# Shaping a nanobody against a YdhG-like domain

A tryptophan in a loop, next to an arginine and near a short run of strand residues, is the landmark of the surface considered here. The target is a YdhG-like domain-containing protein, and the binder is a nanobody of 113 residues.

Target sequence: MTVNSIAEYIDQYDGEVQQRLLTVYELIRSAAPHTAVESISWRMPTFKLDTEPLFFFTAAKRHISFYPTAEVIAHFDSDLDGYGTTEHAIQFPHNAPLPIELIRQIIDWRLQQLPSGNS

Starting nanobody: QVQLQESGGGLVQAGGSLRLSCAASGNISSIYGMGWYRQAPGKEREFVAAIAGGGPTNYADSVKGRFTISRDNAKNTVYLQMNSLKPEDTAVYYCASGDDAYWGQGTQVTVSS

Predicted complex (target, then binder):
């Protein structure tokens, strides 16, 4: 089945993984401006503003992958010492609590990089 | 306007390798990712691999572990290294960018048994 929305993507999962995906989704949605568009890009849940991707996130077998940009990951480097990271992803293990406040801080920092709206 | 130019397709024996290239030109500052799709005769176009804006990569399950996507930012070029090729990989491979707004013309990959 082709997945065409973040809701459809999340519906493919159940149990705790589904709840973690919902939590990440809600943290982004509540912070992002209403003009940020939800989509599936490259088969990944995506938030965009205009043409610029703000966030991607996915579920892997053992973790959530959260993609807030390489610049943001570099900025939060010391706060991420307990997590697996790549240049572009932060990995939140399914067998540990999601760090809600850290995720919120990361989202807010990314959103502060956006140009202030003129209007 | 963005132009995408694929290259590197051809005929290869099963188990062999090919590297596809997709060079982007034009207003490339308006694109935030590049990827590959493929279409075999009589089938729908299907996702293969992408590097999204910001650098995340994603792969279709059918190619994971065999294909690797990479990017050369200096050349605005994305590569698809295809290893352990199978007859089922035979298709026209298309490069795409943005929200599927820009597409290349396609390059034929034929894998003989």
């Amino acid at each position: 089945m082709t997945v065409n929305s973040i809701a459809e993507y999340i519906d493919q999962y159940d149990g705790e993984v589904q709840q973690r995906l919902l939590t990440v989704y809600e943290l982004i949605r509540s912070a992002a401006p209403h003009t940020a568009v939800e989509s599936i890009s490259w088969r990944m849940p995506t938030f965009k503003l205009d043409t610029e991707p703000l966030f991607f996130f996915t579920a892997a077998k053992r973790h959530i992958s959260f993609y807030p940009t390489a610049e943001v990951i570099a900025h939060f480097d010391s706060d991420l010492d307990g997590y697996g990271t790549t240049e572009h992803a932060i990995q939140f293990p399914h067998n540990a609590p999601l760090p809600i406040e850290l995720i919120r801080q990361i989202i807010d920092w990314r959103l502060q990089q956006l140009p202030s709206g003129n209007s | 306007q963005v132009q995408l130019q694929e290259s590197g397709g051809g005929l290869v024996q099963a188990g062999g390798s090919l590297r596809l290239s997709c060079a982007a030109s034009g207003n490339i500052s308006s694109i935030y990712g590049m990827g590959w799709y493929r279409q075999a005769p009589g089938k729908e176009r299907e996702f293969v691999a992408a590097i999204a804006g910001g650098g995340p990569t994603n792969y279709a399950d059918s190619v994971k572990g065999r294909f690797t996507i990479s990017r050369d930012n200096a050349k605005n070029t994305v590569y698809l290294q295809m290893n352990s090729l199978k007859p089922e990989d035979t298709a026209v491979y298309y490069c795409a960018s943005g929200d599927d707004a820009y597409w290349g013309q396609g390059t034929q990959v034929t894998v003989s048994s």

All structures and binding effects here come from calculation, not experiment. Each trial alters the template, meaning the best design so far, and is compared with it. Changes are always in the binder, whose residues are numbered sequentially and not by an antibody scheme. The starting nanobody has no reliably modelled position on the target.

## Trial 1

The changes Tyr32→Gly, Gly55→Ala and Gly98→Asn fall in the three binding loops, CDR1, CDR2 and CDR3 respectively. None of the old residues has a known contact. Given these changes, predicted binding drops. The variant is also unplaced, so no contact explains the loss, and the template stays.

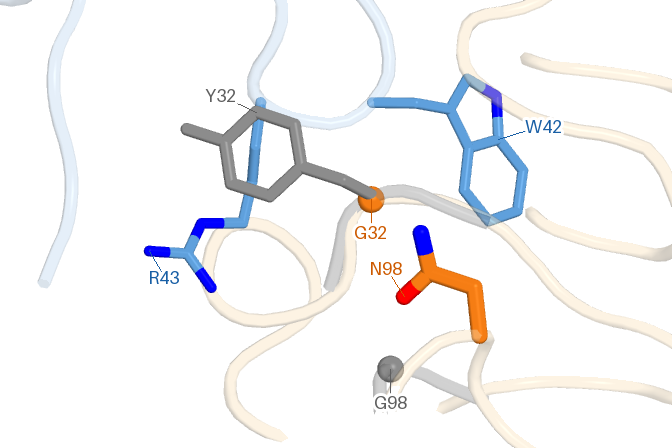
Tyr32→Gly and Gly98→Asn near target Trp42 and Arg43, with the old binder laid onto the new pose; in all close-ups, old side chains are gray, new ones orange and target residues blue. Each close-up shows one of several predicted models, with close polar atoms joined by dashes; the text follows the consensus of the predictions, so the two can differ.

## Trial 2

Ser30→Val in CDR1, Asn58→Val in CDR2 and Ser97→Arg in CDR3 replace three small polar residues whose partners are unknown. Following these changes, the target is expected to be bound worse than by the template. Again no dependable complex emerges to show why, and all three are dropped.

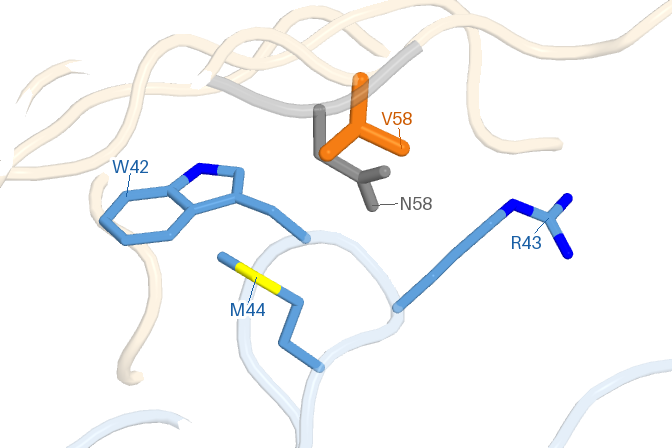
Asn58→Val beside target Trp42, Arg43 and Met44.

## Trial 3

Tyr32→Ile exchanges an aromatic ring in CDR1, with no assigned contacts, for a branched aliphatic group. The Ile32 form of the binder is predicted to grip the target more tightly, and becomes the template. The nanobody now has a defined position, with Ile32 grazing target Thr51. So light a contact hardly explains the gain.

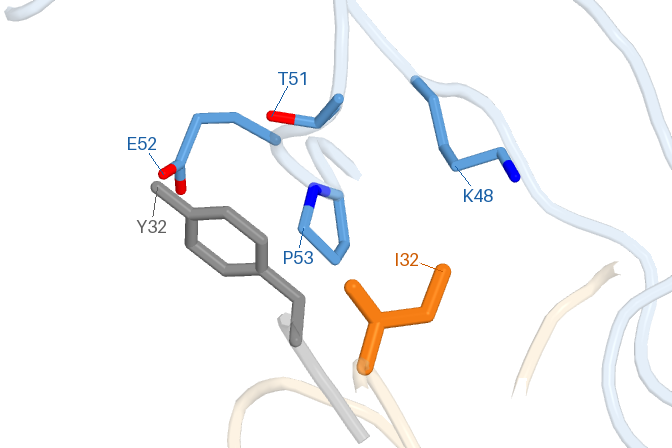
Tyr32→Ile with target Lys48, Thr51, Glu52 and Pro53.

## Trial 4

Asp99→Leu replaces a CDR3 residue that forms a salt bridge with target Lys48. The complex with the binder bearing Leu99 is predicted to be far looser than with the template. The binder can no longer be placed, which suggests that this arrangement depends on the charge pair. Asp99 stays.

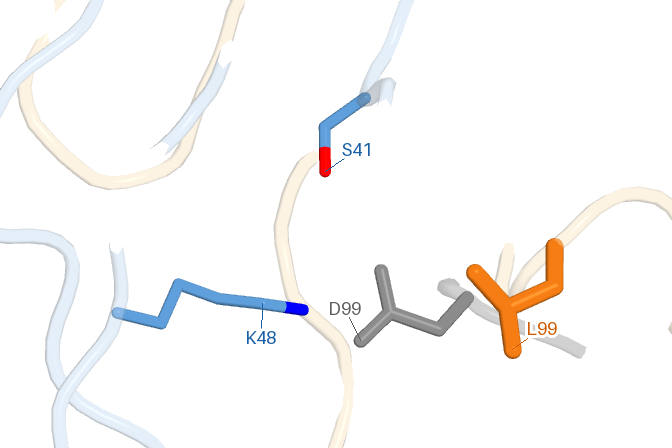
Asp99→Leu near target Ser41 and Lys48, with the variant laid onto the earlier pose.

## Trial 5

Three changes come together: Ile32→Tyr, Gly53→Trp in CDR2, and Asp99→Leu. In the template, Ile32 grazes target Thr51, Gly53 brushes target Pro53 and Phe56, and Asp99 pairs with target Lys48. The computed binding call is a gain, and all three are carried forward.

The nanobody shifts on the target. Tyr32 lies against target Pro53, Phe56, Thr69 and His88, and Trp53 against target Glu87 and His88. Leu99 nestles among target Ser41, Trp42, Thr46, Pro53 and Phe56, while its backbone hydrogen-bonds to target Lys48. Binder Pro56 moves from target Phe56 to Met44 and Thr58, and binder Asn58 meets target Arg43. Binder Ala52 and Gly54 lose their contacts with target Phe56 and His88, respectively.

Broad nonpolar packing probably outweighs the lost salt bridge, but no single change can take the credit. Leu99 fares badly in trial 4, so its value evidently depends on the residues around it.

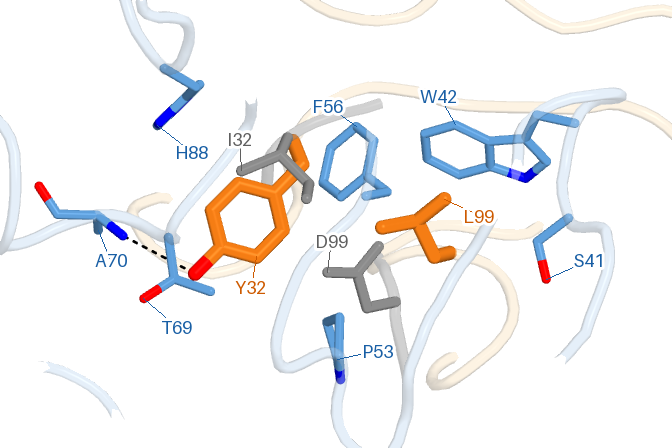
Asp99→Leu and Ile32→Tyr among target Trp42, Pro53, Phe56 and His88, with the old binder laid onto the new pose.

## Trial 6

Gly98→Asn and Leu99→Asp alter neighbours in CDR3. Gly98 lightly touches target Trp42 and Pro53, and Leu99 fills the largely nonpolar patch beside them. Given this pair, modelled binding drops sharply. The complex loses its definition, plausibly because a charge suits that patch poorly, although Asn98 may contribute. Neither change is kept.

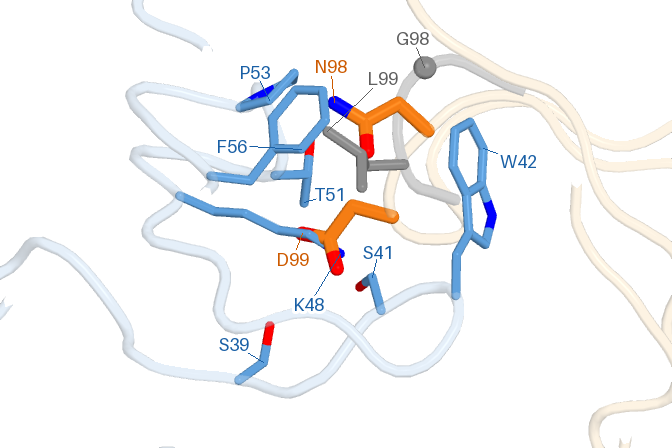
Leu99→Asp and Gly98→Asn near target Trp42, Lys48, Pro53 and Phe56, with the variant laid onto the earlier pose.

## Trial 7

Ile31→Lys puts a long, charged side chain at a CDR1 position that only skims target Trp42. Following this change, the target is predicted to be bound far worse than by the template. No stable placement remains. The faint contact does not account for so large a loss; Ile31, which stays, may instead support its own loop.

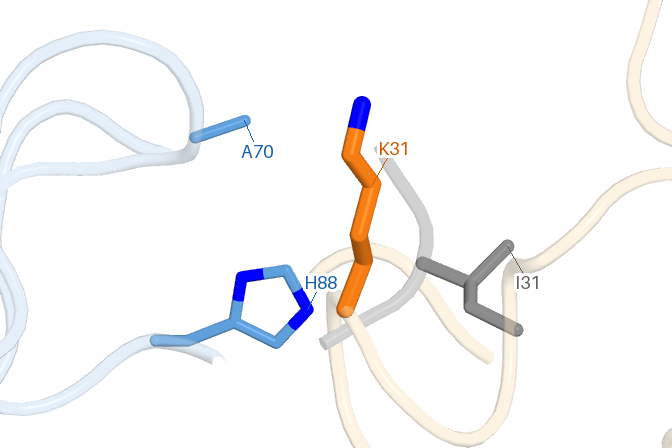
Ile31→Lys near target Ala70 and His88, with the variant laid onto the earlier pose.

## Trial 8

Gly54→Ile, Gly55→Tyr and Pro56→Trp enlarge three consecutive CDR2 residues. Both glycines brush target Tyr67, Gly54 also brushes target Thr86 and Ala89, and Pro56 rests on target Met44 and Thr58. This form of the binder is expected to grip the target far less tightly, and is set aside. Its position becomes uncertain. Glycine and proline favor tight turns, so the replacements may distort the loop or simply crowd the interface.

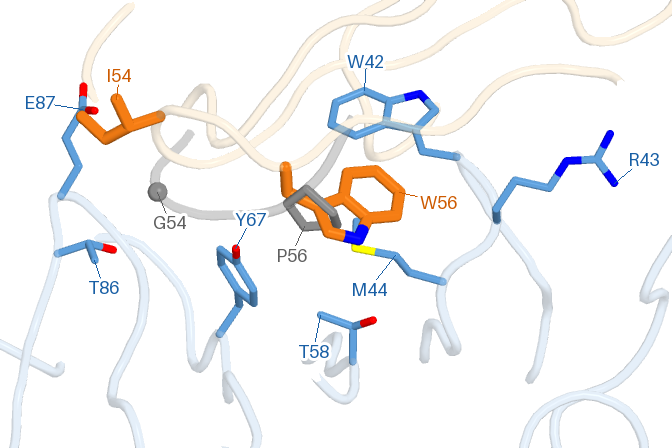
Pro56→Trp and Gly54→Ile near target Met44, Thr58, Tyr67 and Thr86, with the variant laid onto the earlier pose.

## Trial 9

Tyr32→Gly and Gly33→Asp both fall in CDR1. Tyr32 covers target Pro53, Phe56, Thr69 and His88, while Gly33 just reaches target Trp42. The complex with the binder bearing both is predicted to be much looser than with the template. No trustworthy arrangement is found. Either removing the ring or adding a charge beside the target's tryptophan could be responsible, and both changes are discarded.

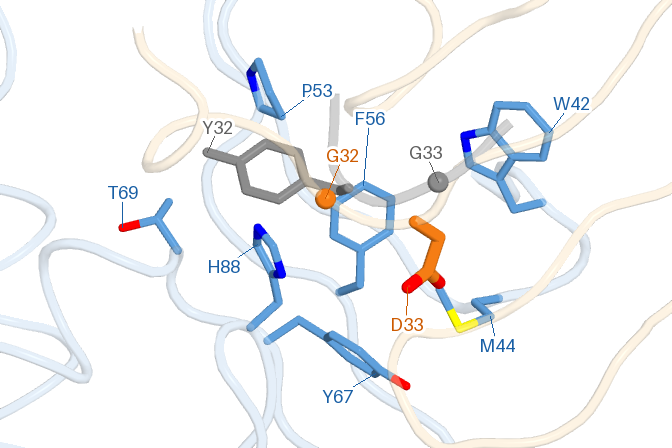
Tyr32→Gly and Gly33→Asp with target Trp42, Pro53, Phe56, Thr69 and His88.

## Trial 10

This trial combines Tyr32→Pro, Asn58→Leu and Gly98→Asn. Tyr32 has the four partners just described, Asn58 hydrogen-bonds to the backbone of target Trp42 and leans on target Arg43, and Gly98 skims target Trp42 and Pro53. The computed binding call is a loss, so the template stands.

Pro32 reaches target Trp42 and Phe56, Asn98 meets target Pro53, and binder Ala101 picks up target Thr51. However, Leu58 only grazes target Trp42, Arg43 and Met44. Target Glu87 loses both its contact with binder Trp53 and its salt bridge to binder Arg71, and binder Pro56 leaves target Thr58. The new packing apparently fails to repay these losses.

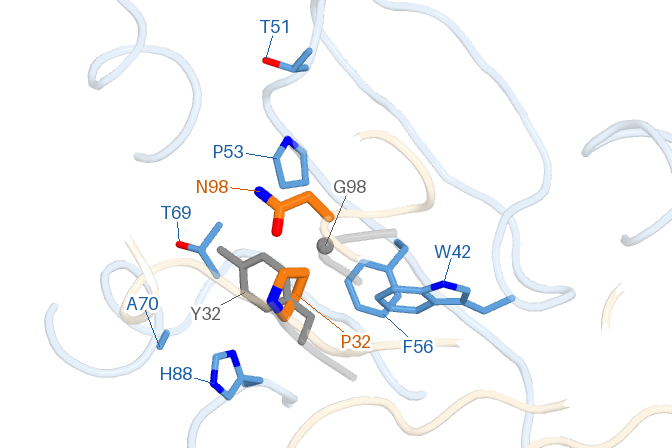
Tyr32→Pro and Gly98→Asn with target Trp42, Pro53, Phe56, Thr69 and His88.

## Trial 11

Thr57→Leu and Tyr59→Phe each remove a hydroxyl group from CDR2. Thr57 has no persistent contact with the target, and Tyr59 only brushes target Arg43. Given these changes, predicted binding rises greatly, and the variant becomes the template.

Neither new residue touches the target steadily, so direct contacts do not explain the gain. The two flank binder Asn58 and may help hold it in position, but this is conjecture, and their separate effects are unknown.

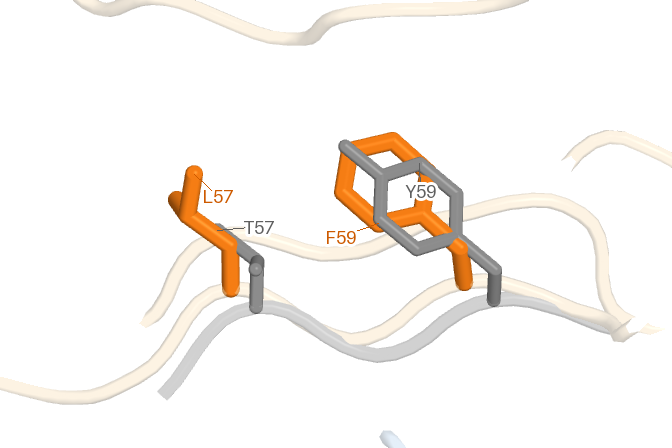
Tyr59→Phe and Thr57→Leu, with no target residue close enough to be drawn.

## Trial 12

Trp53→His and Gly55→Ser alter the CDR2 turn, where Trp53 lies against target Glu87 and His88 and Gly55 skims target Tyr67. Following these changes, the target is expected to be bound far worse than by the template, and neither is adopted.

The nanobody shifts. His53 only grazes target Glu87, although Ser55 hydrogen-bonds to target Glu87 and His88. The backbone of binder Ala52 also bonds to target His88, and binder Tyr32 and Leu57 meet target Trp42. In exchange, Tyr32 gives up target His88 and a hydrogen bond to the backbone of target Ala70, while binder Gly54 loses its backbone bond to target Thr86. New hydrogen bonds, it seems, need not make up for lost aromatic packing and displaced neighbours.

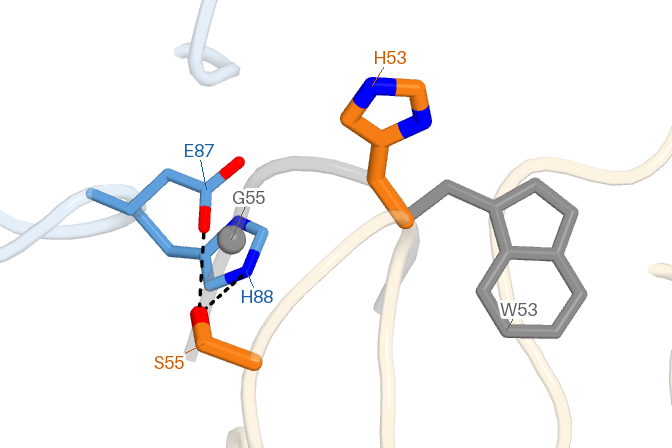
Trp53→His and Gly55→Ser with target Glu87 and His88, with the old binder laid onto the new pose.

## Trial 13

Leu99→Asp is now made alone. Leu99 sits among target Ser41, Trp42, Thr46, Pro53 and Phe56, with backbone hydrogen bonds to target Ser41 and Lys48. The Asp99 form is predicted to grip the target far less tightly. It has no settled position, and Leu99 stays. Aspartate serves the earlier arrangement of trial 4, but here it would probably have to shed water to enter a site better filled by hydrocarbon.

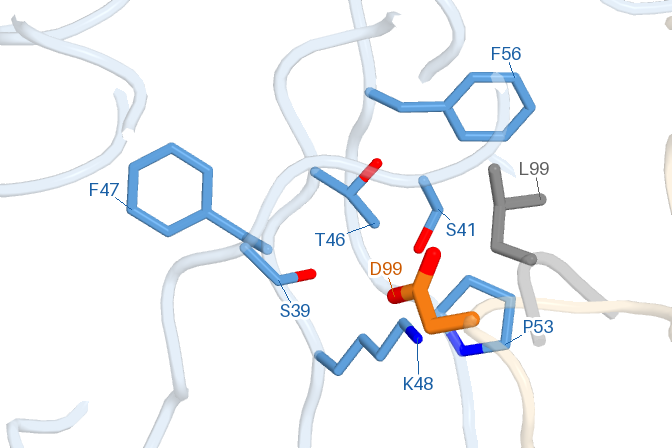
Leu99→Asp near target Ser41, Thr46, Lys48, Pro53 and Phe56, with the variant laid onto the earlier pose.

## Trial 14

Ala50→Arg in CDR2 and Ala96→Ser in CDR3 both border target Trp42, which Ala50 presses against and Ala96 lightly touches. The complex with the binder bearing this pair is modelled as far looser than with the template. The binder cannot be located reliably. Arginine may overfill the space for the indole ring, though the serine cannot be cleared of blame. Both alanines remain.

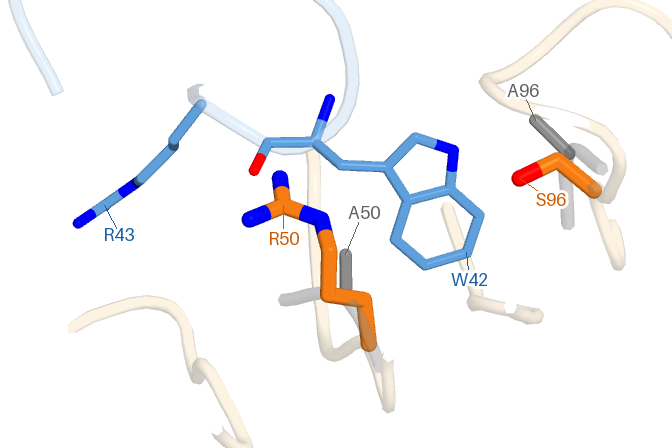
Ala50→Arg and Ala96→Ser beside target Trp42 and Arg43.

## Trial 15

Asp100→Thr replaces a CDR3 carboxylate that hydrogen-bonds to target Ser41 and Trp42. The computed binding call is a large loss. No well-defined complex survives, probably because threonine, uncharged and differently shaped, cannot reproduce both bonds. Asp100 is retained.

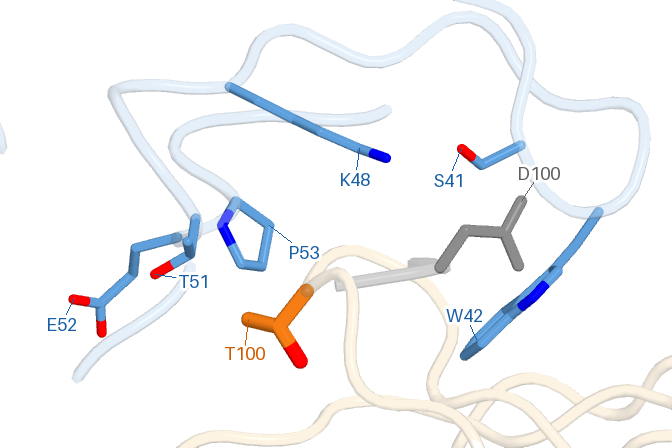
Asp100→Thr near target Ser41, Trp42 and Lys48, with the variant laid onto the earlier pose.

## Trial 16

Asn58→Met replaces the CDR2 amide that bonds to the backbone of target Trp42 and rests on target Arg43. Given this change, predicted binding falls steeply, and Asn58 stays. The variant's placement is unresolved. Methionine lacks the amide, as do the valine and leucine tried here alongside other changes, so that hydrogen bond likely matters.

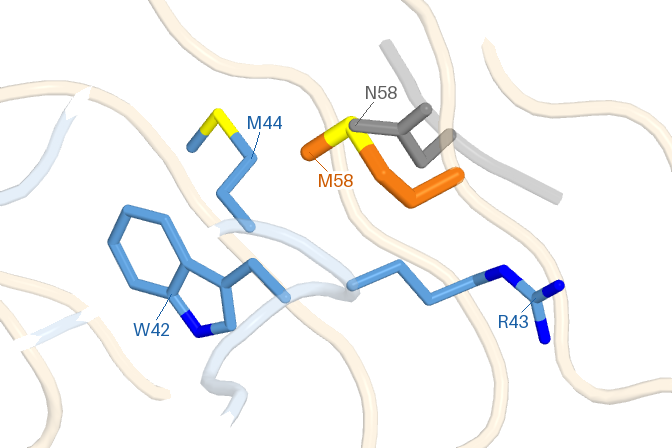
Asn58→Met with target Trp42, Arg43 and Met44.

## Trial 17

Gly33→Asn adds a side chain where CDR1 passes close to target Trp42. Following this change, the target is expected to be bound far worse than by the template. The model offers no firm position, and Gly33 is kept. Together with the aspartate of trial 9, this suggests too little room for such a side chain, or a backbone shape that needs glycine.

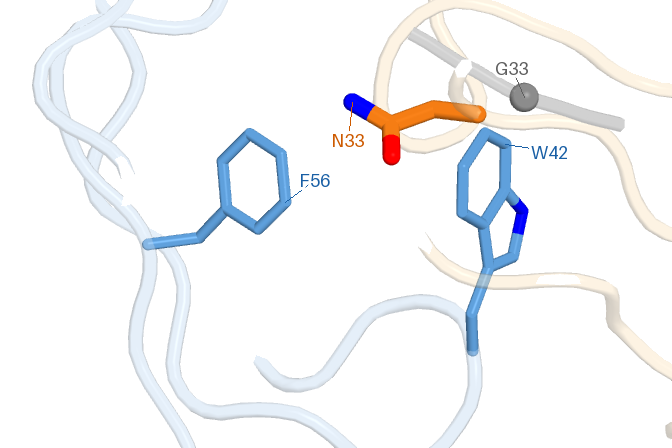
Gly33→Asn near target Trp42 and Phe56, with the variant laid onto the earlier pose.

## Trial 18

Ile51→Met and Gly54→His fall in CDR2, where Ile51 grazes target Trp42 and the Gly54 backbone hydrogen-bonds to target Thr86. This form of the binder is predicted to grip the target much less tightly, and is not adopted. It too lacks a dependable placement. Bulk at position 54 may disturb the turn, but neither this trial nor trial 8 isolates that effect.

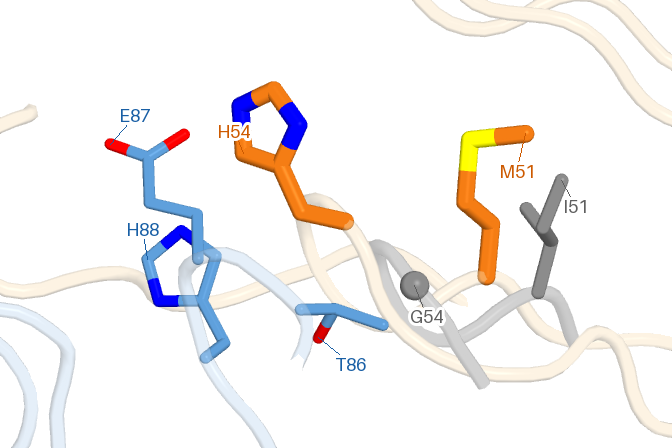
Gly54→His and Ile51→Met near target Thr86, Glu87 and His88.

## The resulting design

The best design is the template from trial 11. It differs from the start by Gly53→Trp, Thr57→Leu, Tyr59→Phe and Asp99→Leu. Its interface is modelled with confidence, and its predicted binding is far better than the starting nanobody's.

Final sequence: QVQLQESGGGLVQAGGSLRLSCAASGNISSIYGMGWYRQAPGKEREFVAAIAWGGPLNFADSVKGRFTISRDNAKNTVYLQMNSLKPEDTAVYYCASGLDAYWGQGTQVTVSS

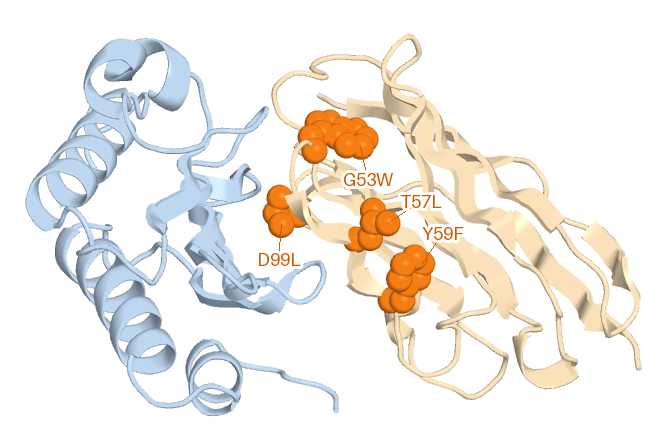
The whole final complex, with the target pale blue, the binder pale orange and side chains that differ from the start as orange spheres.

## What the target wants from a binder

The predictions favor a binder that surrounds target Trp42. Binder Leu99 supplies a nonpolar side chain against that ring and target Pro53 and Phe56, while framework Phe47 and the small Ala50 add further packing on the tryptophan. Two polar groups secure the same stretch of the target: the carboxylate of binder Asp100 bonds to Ser41 and Trp42, and the amide of binder Asn58 to the Trp42 backbone.

Around target Glu87 and His88, the favored arrangement uses large aromatics at binder positions 32 and 53, with framework Arg71 pairing with the glutamate. A compact turn of binder Gly54, Gly55 and Pro56 fits against target Thr86, Met44 and Thr58. Support for these choices comes mostly from combined changes. Binder Leu57 and Phe59 are favored as a pair, although neither makes a steady contact.

In this arrangement, the predictions argue against aspartate at binder position 99, lysine at 31, asparagine in place of Gly33, and removing the hydrogen-bonding groups at 58 or 100. Less directly, they also discourage added bulk at position 50 or in the CDR2 turn.